A glutamate on one helix of the target, an XRE family transcriptional regulator from bacteria, offered a binder both a charged side chain and a backbone carbonyl for hydrogen bonding. A nanobody (VHH) was varied against the site around it. All structures and outcomes below came from modelling and remain unverified predictions.

Target sequence: MSRELQNSPDILARAFGDVLRSVRKERGLSQEELGDESGYHRTYVSLLERGLKSPSLQTIFQLAHALNTPPSKLLADVEGVMREMTP

Starting nanobody, numbered sequentially along the chain: QVQLVESGGGLVQPRGSLRLSCAASGFTVRNYPVSWYRQAPGKEREMVSTIFAKSGKTNYSDSVKGRFTISRDNAKNTVYLHMNSLKPEDTAVYYCNAAPYGSNPWGQGTQVTVSS

Folding the sequences together gives this model.
């Protein structure tokens, strides 16, 4: 696989989903509670955490604010997870 | 402009109690999560507790669980940290923070000192 495929939407979406789930659980929120806090339906939160949807920039900011964490911190964690997914 | 001002710190004996206040302006505390952090000398700032806006759910670090209670008074636009059973290791500067539109600068904080 080329370096370009390493940063494909599938890898990014999975990494974002993993980070989102981890931070949500650390905060003690259910998917429904995060949905309520961010203005998204629980089903959409579930799709994001499973890597089945890619979030828009707006979605990233709304989720970060709902979790009371800087969007930049959230994205830095995503980059960290992506690095561990690739040799 | 968002501003959070901490107050209520002081010197307290072990097993004592103290209430910290986080007075907000420029946003409504009911609409955003608000967190308390603390920083002891020579240590990194750590999250202590959060109160979430919609659910009203509260979260606590393991070190303060069962001893501290976060609450919110919407009429005064203020978040409180009720600290009970205080220990010397709770000695720190305490900060509150909310990020309605991104990271906000940290305030001056309020010093809590638990005598040993």
């Amino acid at each position: 696989m080329s370096r370009e495929l390493q940063n494909s939407p599938d890898i990014l979406a999975r990494a974002f989903g993993d980070v989102l789930r981890s931070v949500r659980k650390e905060r003690g929120l259910s998917q429904e509670e995060l949905g309520d806090e961010s203005g998204y339906h629980r089903t959409y939160v579930s799709l994001l955490e499973r890597g089945l949807k890619s979030p828009s920039l707006q979605t990233i900011f709304q989720l970060a604010h709902a979790l009371n964490t800087p969007p930049s911190k959230l994205l830095a964690d995503v980059e960290g997870v992506m690095r561990e997914m690739t040799p | 402009q968002v501003q959070l001002v901490e107050s209520g710190g002081g010197l307290v004996q072990p097993r004592g109690s103290l209430r910290l206040s986080c007075a907000a302006s420029g946003f409504t505390v009911r609409n955003y999560p608000v967190s308390w952090y603390r920083q002891a000398p020579g240590k990194e700032r750590e999250m202590v507790s959060t109160i979430f806006a919609k659910s009203g759910k509260t979260n606590y670090s393991d070190s303060v669980k069962g001893r501290f209670t976060i609450s919110r008074d919407n009429a005064k636009n203020t978040v409180y940290l009720h600290m009970n059973s205080l220990k010397p290791e709770d000695t720190a500067v305490y900060y509150c923070n909310a990020a309605p539109y991104g990271s906000n600068p940290w305030g001056q904080g309020t010093q809590v000192t638990v005598s040993s």

At the start, the binder's CDR2 loop lay against that glutamate, Glu37, and the target's nearby Arg27, Gly28, Leu29 and Glu33. CDR1 and CDR3 met the target around His65 and Asn68. Every swap below was made in the binder.

## Design 1

With tyrosine in place of Pro33, glycine in place of Ser55 and arginine in place of Ser103, predicted binding was far weaker than for the starting design. The model could not place this binder reliably. Pro33 had rested against the target's Ala66 and Asn68, where tyrosine may have been too bulky. Glycine may also have loosened the backbone through which Ser55 had bonded to the target's Glu37.

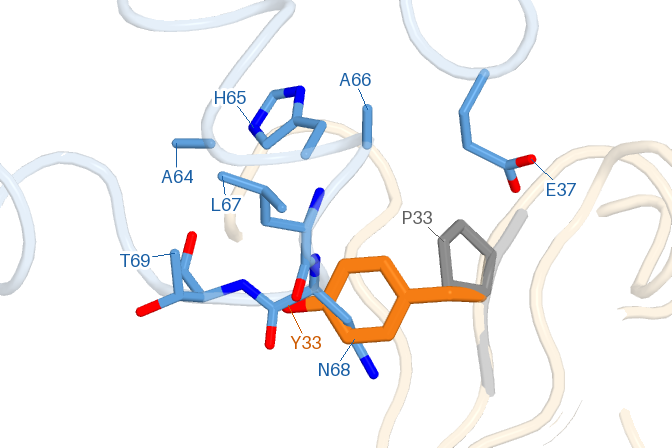
Tyrosine in place of Pro33, laid onto the earlier pose near the target's Ala66 and Asn68, with the old side chain gray, the new one orange and target residues blue. The close-ups each come from a single predicted structure, whose polar contacts are dashed; some don't hold up in repeat predictions, and the text doesn't count them.

## Design 2

Once proline replaced Ser35, phenylalanine Lys57, arginine Asn59 and leucine Tyr101, computed affinity was essentially unchanged. Arg59 took over Lys57's salt bridge with the target's Glu33 and its hydrogen bond to the Gly28 backbone, which probably offset the loss of the lysine. Phe57 lay against Glu33, and Pro35 touched the target's Asn68 without the serine's hydrogen bond. The starting design was retained.

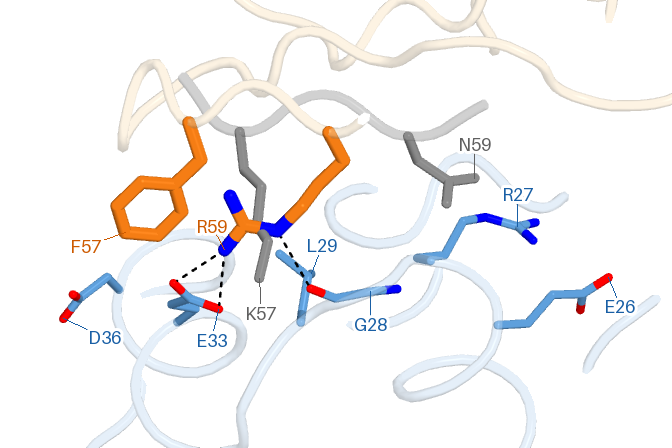
Arginine in place of Asn59 and phenylalanine in place of Lys57, beside the target's Arg27, Gly28 and Glu33.

## Design 3

Relative to the starting design, leucine in place of Pro33, lysine in place of Ser55, glutamine in place of Asn59 and phenylalanine in place of Ser103 made a much poorer predicted binder. No dependable binding arrangement emerged. Pro33, Ser55 and Asn59 had all touched the target and all gave way to larger residues, so crowding was plausible but could not be traced to one swap.

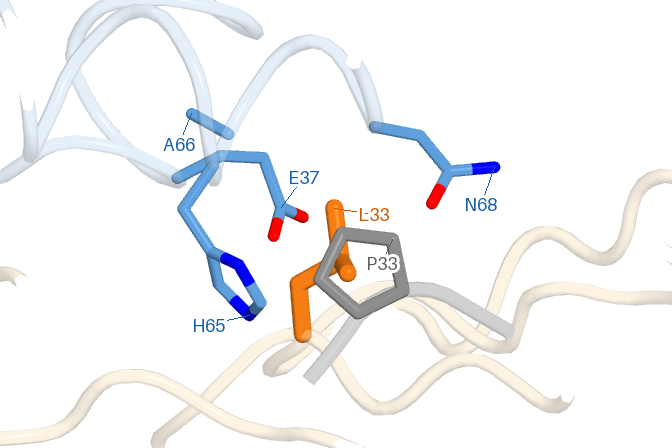
Leucine in place of Pro33, near the target's His65, Ala66 and Asn68.

## Design 4

With asparagine in place of Lys54, threonine in place of Ser55 and isoleucine in place of Tyr101, modelled binding was stronger. The backbone at positions 54 and 55 still bonded to the target's Glu37, but now the side chains did too. Asn54 reached the backbone of the target's Asp36 and Glu37, while Thr55 hydrogen-bonded to the glutamate and nestled against it. Ile101 had no lasting contact, which suggested that the short polar pair supplied the gain. This became the best design so far.

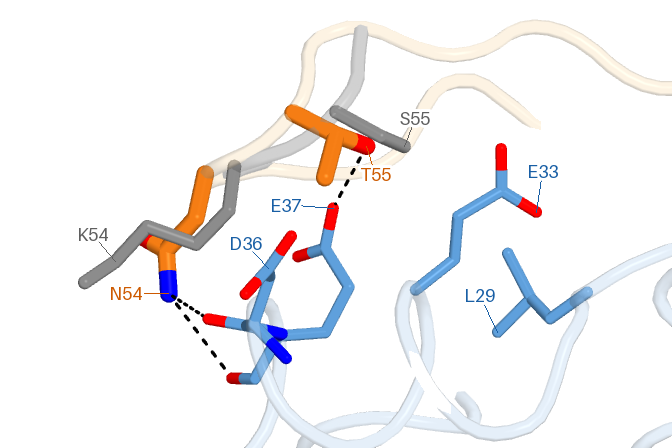
Asparagine in place of Lys54 and threonine in place of Ser55, beside the target's Asp36 and Glu37.

## Design 5

Once methionine replaced Pro33, isoleucine Lys57 and tryptophan Ala99, expected affinity was much lower than for design 4. The binder's position became uncertain. Isoleucine could not reproduce Lys57's salt bridge with the target's Glu33, and no other positive charge was added. Tryptophan may also have been too large for Ala99's place by the target's His65 and Asn68.

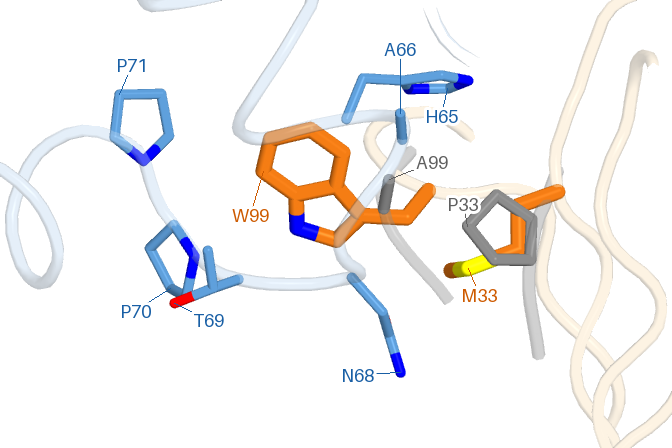
Tryptophan in place of Ala99 and methionine in place of Pro33, near the target's His65, Asn68 and Pro70.

## Design 6

Relative to the best design so far, glycine in place of Pro33, serine in place of Ala53, lysine in place of Asn54 and serine in place of Thr55 gave a far poorer binder in the model. Restoring the original residues at 54 and 55 removed their side-chain hydrogen bonds to the target's Asp36 and Glu37, and Gly33 only grazed its Asn68. Ser53 bonded to Glu37 through its hydroxyl rather than its backbone, which apparently did not make up for these losses.

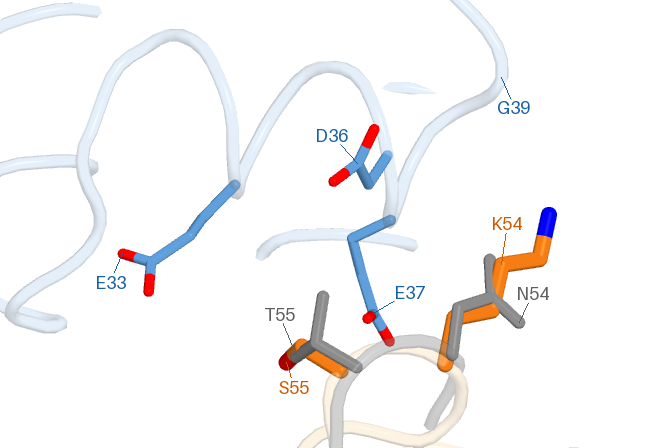
Lysine in place of Asn54 and serine in place of Thr55, beside the target's Asp36 and Glu37.

## Design 7

With glutamine in place of Asn31 and phenylalanine in place of Ser35, predicted binding was far weaker than for design 4. The model settled on no clear complex. Asn31 had lacked a steady contact, whereas Ser35 had hydrogen-bonded to the target's Asn68, making phenylalanine the likelier cause. Since proline had been tolerated there in design 2, bulk may have mattered more than the lost hydroxyl.

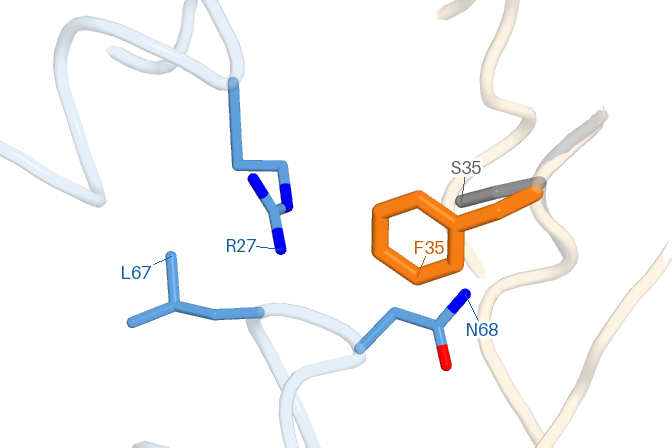
Phenylalanine in place of Ser35, laid onto the earlier pose near the target's Leu67 and Asn68.

## Design 8

Once glutamine replaced Pro33 and valine replaced Asn97, computed affinity fell sharply. The binder could not be positioned with confidence. Both original residues had met the target's Asn68, Pro33 by resting on it and Asn97 through a backbone hydrogen bond. Valine could in principle have kept that bond, so losing the compact, rigid proline was a plausible cause.

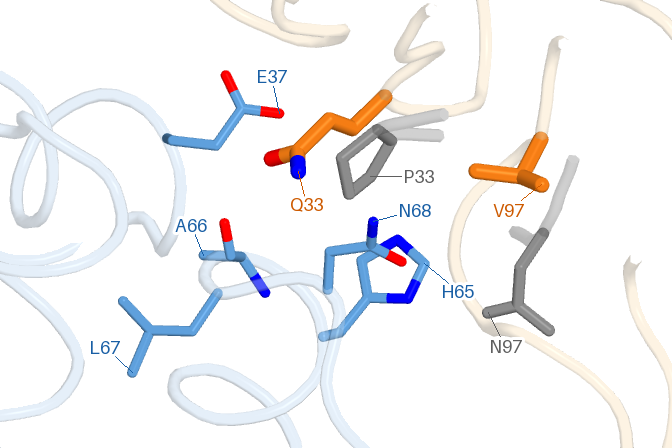
Glutamine in place of Pro33 and valine in place of Asn97, around the target's Asn68.

## Design 9

Relative to the best design so far, glycine in place of Ser35, tyrosine in place of Phe52, alanine in place of Asn59 and proline in place of Ala99 made a much poorer predicted binder. Tyr52 stayed against the target's Leu29 and Glu37 but lost Arg27, which Ala59 scarcely reached. Gly35 gave up the hydrogen bond to the target's Asn68, and so did Pro99, which touched that residue but had no backbone NH to donate. Both ends of the interface thus appeared to loosen.

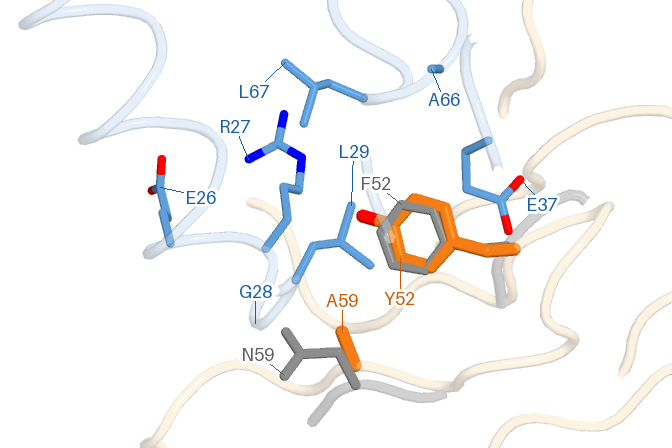
Tyrosine in place of Phe52 and alanine in place of Asn59, near the target's Arg27, Leu29 and Glu37.

## Design 10

With tyrosine in place of Val34, serine in place of Asn59 and threonine in place of Ala99, modelled binding was about the same as for design 4. Ser59 added a hydrogen bond to the backbone of the target's Arg27. Thr99 kept its backbone bond to the target's Asn68, added one from its hydroxyl and touched Thr69 and Pro70. Position 34 stayed marginal. The contacts did not explain why these additions brought no gain, and the swaps were not kept.

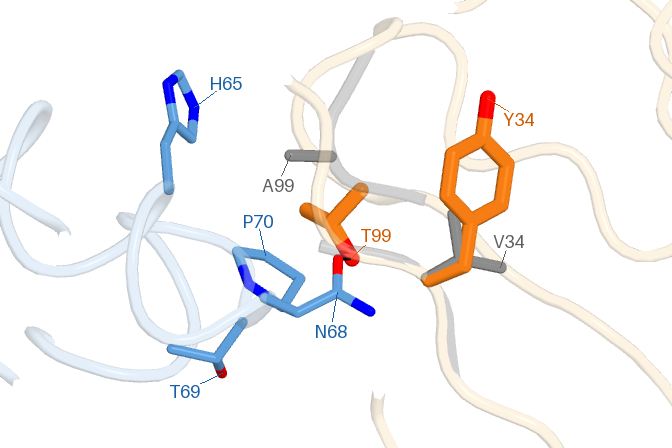
Threonine in place of Ala99 and tyrosine in place of Val34, near the target's Asn68, Thr69 and Pro70.

## Design 11

Once asparagine replaced Phe52 and lysine replaced Asn97, expected affinity was far lower. No trustworthy complex was obtained. The Phe52 ring had covered the target's Arg27, Leu29 and Glu37, a surface that a small amide probably could not span. Lysine may also have disturbed the backbone bond from position 97 to the target's Asn68.

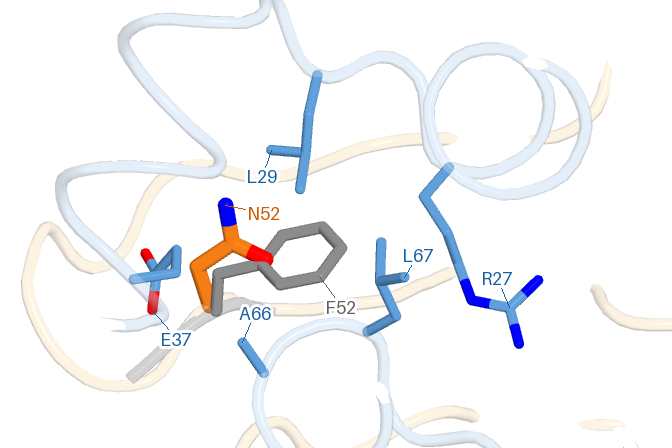
Asparagine in place of Phe52, laid onto the earlier pose near the target's Arg27, Leu29 and Glu37.

## Design 12

Relative to the best design so far, serine in place of both Pro33 and Val34 gave a much poorer computed binder. Its placement was again unresolved. Pro33 had leaned on the target's Asn68, which Val34 hardly touched. Small and large replacements for the proline had now all accompanied steep declines, suggesting that its ring shaped CDR1, although it was never swapped alone.

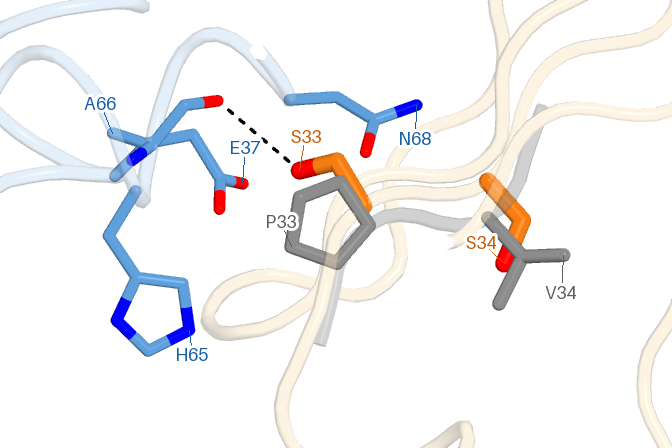
Serine in place of Pro33 and Val34, near the target's His65, Ala66 and Asn68.

## Design 13

With leucine in place of Tyr32 and threonine in place of Asn59, predicted binding was far stronger than for design 4. Asn59 had simply rested on the target's Arg27, whereas Thr59 hydrogen-bonded to its backbone and lay against both Arg27 and Gly28. The binder's Lys57 traded its bond to Gly28 for contact with the target's Leu29. Neither residue at position 32 made a steady contact, so threonine was the likelier source of the gain. Serine had formed the same bond in design 10 without a net benefit, hinting that the extra methyl group mattered. This became the best design so far.

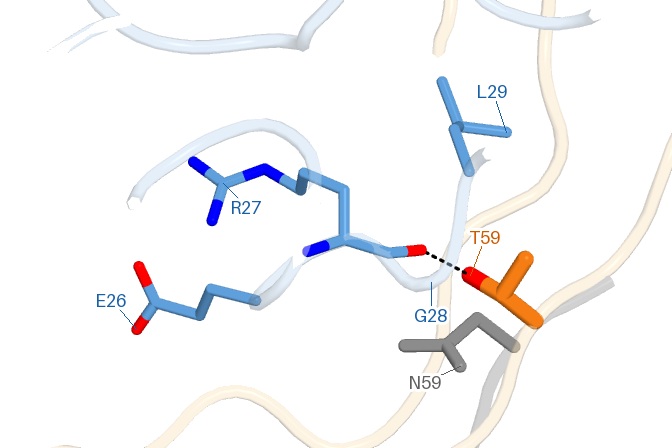
Threonine in place of Asn59, beside the target's Arg27 and Gly28.

## Design 14

Once lysine replaced Ser35, isoleucine Ala53 and tyrosine Thr59, modelled affinity was much lower than for design 13. The model found no convincing fit. Each swap enlarged a residue that had hydrogen-bonded to the target, Ser35 at Asn68, Ala53 at Glu37 and Thr59 at Arg27, and any of them could have upset those close approaches.

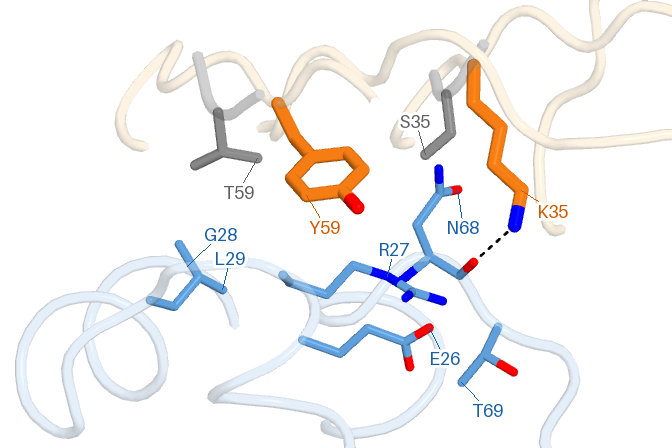
Tyrosine in place of Thr59 and lysine in place of Ser35, near the target's Arg27, Gly28 and Asn68.

## Design 15

Relative to the best design so far, serine in place of Phe52 and Asn54, with tyrosine in place of Ala98 and Ala99, made a far poorer predicted binder. Its orientation on the target was undetermined. The serines removed the ring that had rested on the target's Leu29, Glu37 and Leu67, and the amide that had bonded to the Glu37 backbone. The tyrosines may have crowded the target's loop from Asn68 to Pro70, where Ala99 had fitted closely.

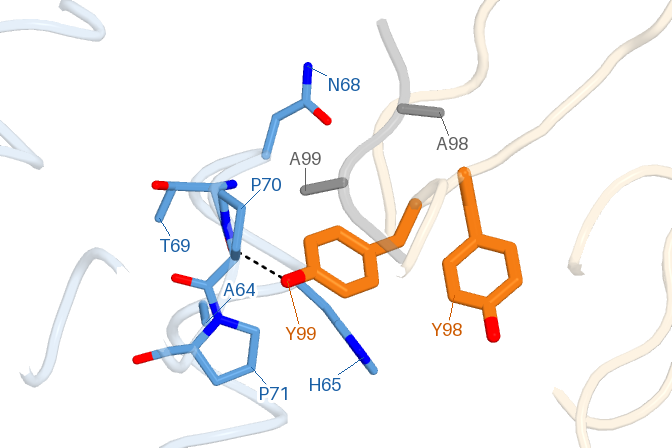
Tyrosine in place of Ala98 and Ala99, near the target's Asn68, Thr69 and Pro70.

## Design 16

With tyrosine in place of Leu32 and Asn97, isoleucine in place of Pro100 and aspartate in place of Asn104, computed binding was stronger than for design 13. Tyr97 preserved the backbone bond to the target's Asn68, while Ile100 and Asp104 had no lasting contacts. The target's His65 lost Pro100 but gained the restored Tyr32, Pro33 and a backbone hydrogen bond from Asn31. This closer fit of CDR1 may have explained the gain, though no swap was isolated. All four swaps were kept.

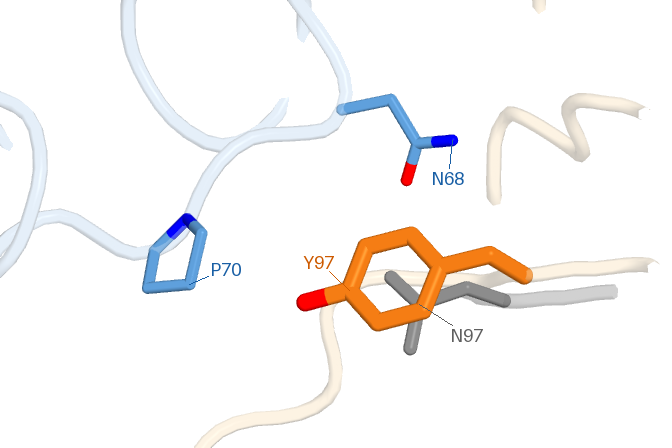
Tyrosine in place of Asn97, near the target's Asn68 and Pro70.

## What the predictions favored

Design 16 was the best overall, with a confidently modelled interface and far stronger predicted binding than the start. It combined the swaps of designs 4, 13 and 16, with position 32 back to tyrosine.

Final sequence: QVQLVESGGGLVQPRGSLRLSCAASGFTVRNYPVSWYRQAPGKEREMVSTIFANTGKTTYSDSVKGRFTISRDNAKNTVYLHMNSLKPEDTAVYYCYAAIIGSDPWGQGTQVTVSS

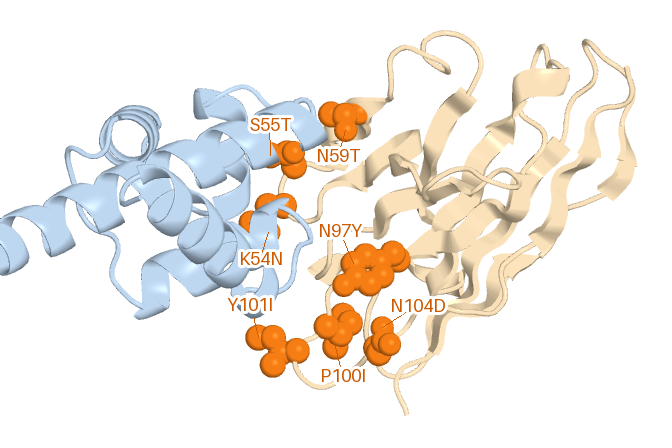
The final complex, with the target pale blue, the binder pale orange and side chains that differ from the start as orange spheres.

Around the target's Glu37, the predictions favored backbone hydrogen bonds from binder positions 53 to 55, reinforced by the short polar side chains of Asn54 and Thr55. The target's Arg27, Gly28 and Leu29 were best met by Phe52 and Thr59, an aromatic ring beside a small branched hydroxyl residue, with framework Met47 also on Arg27. The target's Glu33 appeared to want a positive partner, supplied by Lys57 or, in one design, Arg59.

Around the target's His65 and Asn68, the predictions favored Tyr32 and Pro33, a compact residue such as serine at 35, and backbone bonds from Tyr97 and a small residue at 99, either alanine or threonine. Ile101 ended up against the target's Phe61 and Pro71, though its contribution was not isolated.

Because swaps always came in groups, the cautions were inferences. The predictions argued against replacing Pro33 or Phe52, placing bulky residues at 35, 53 or 99, putting proline at 99, and leaving the target's Glu33 without a countercharge.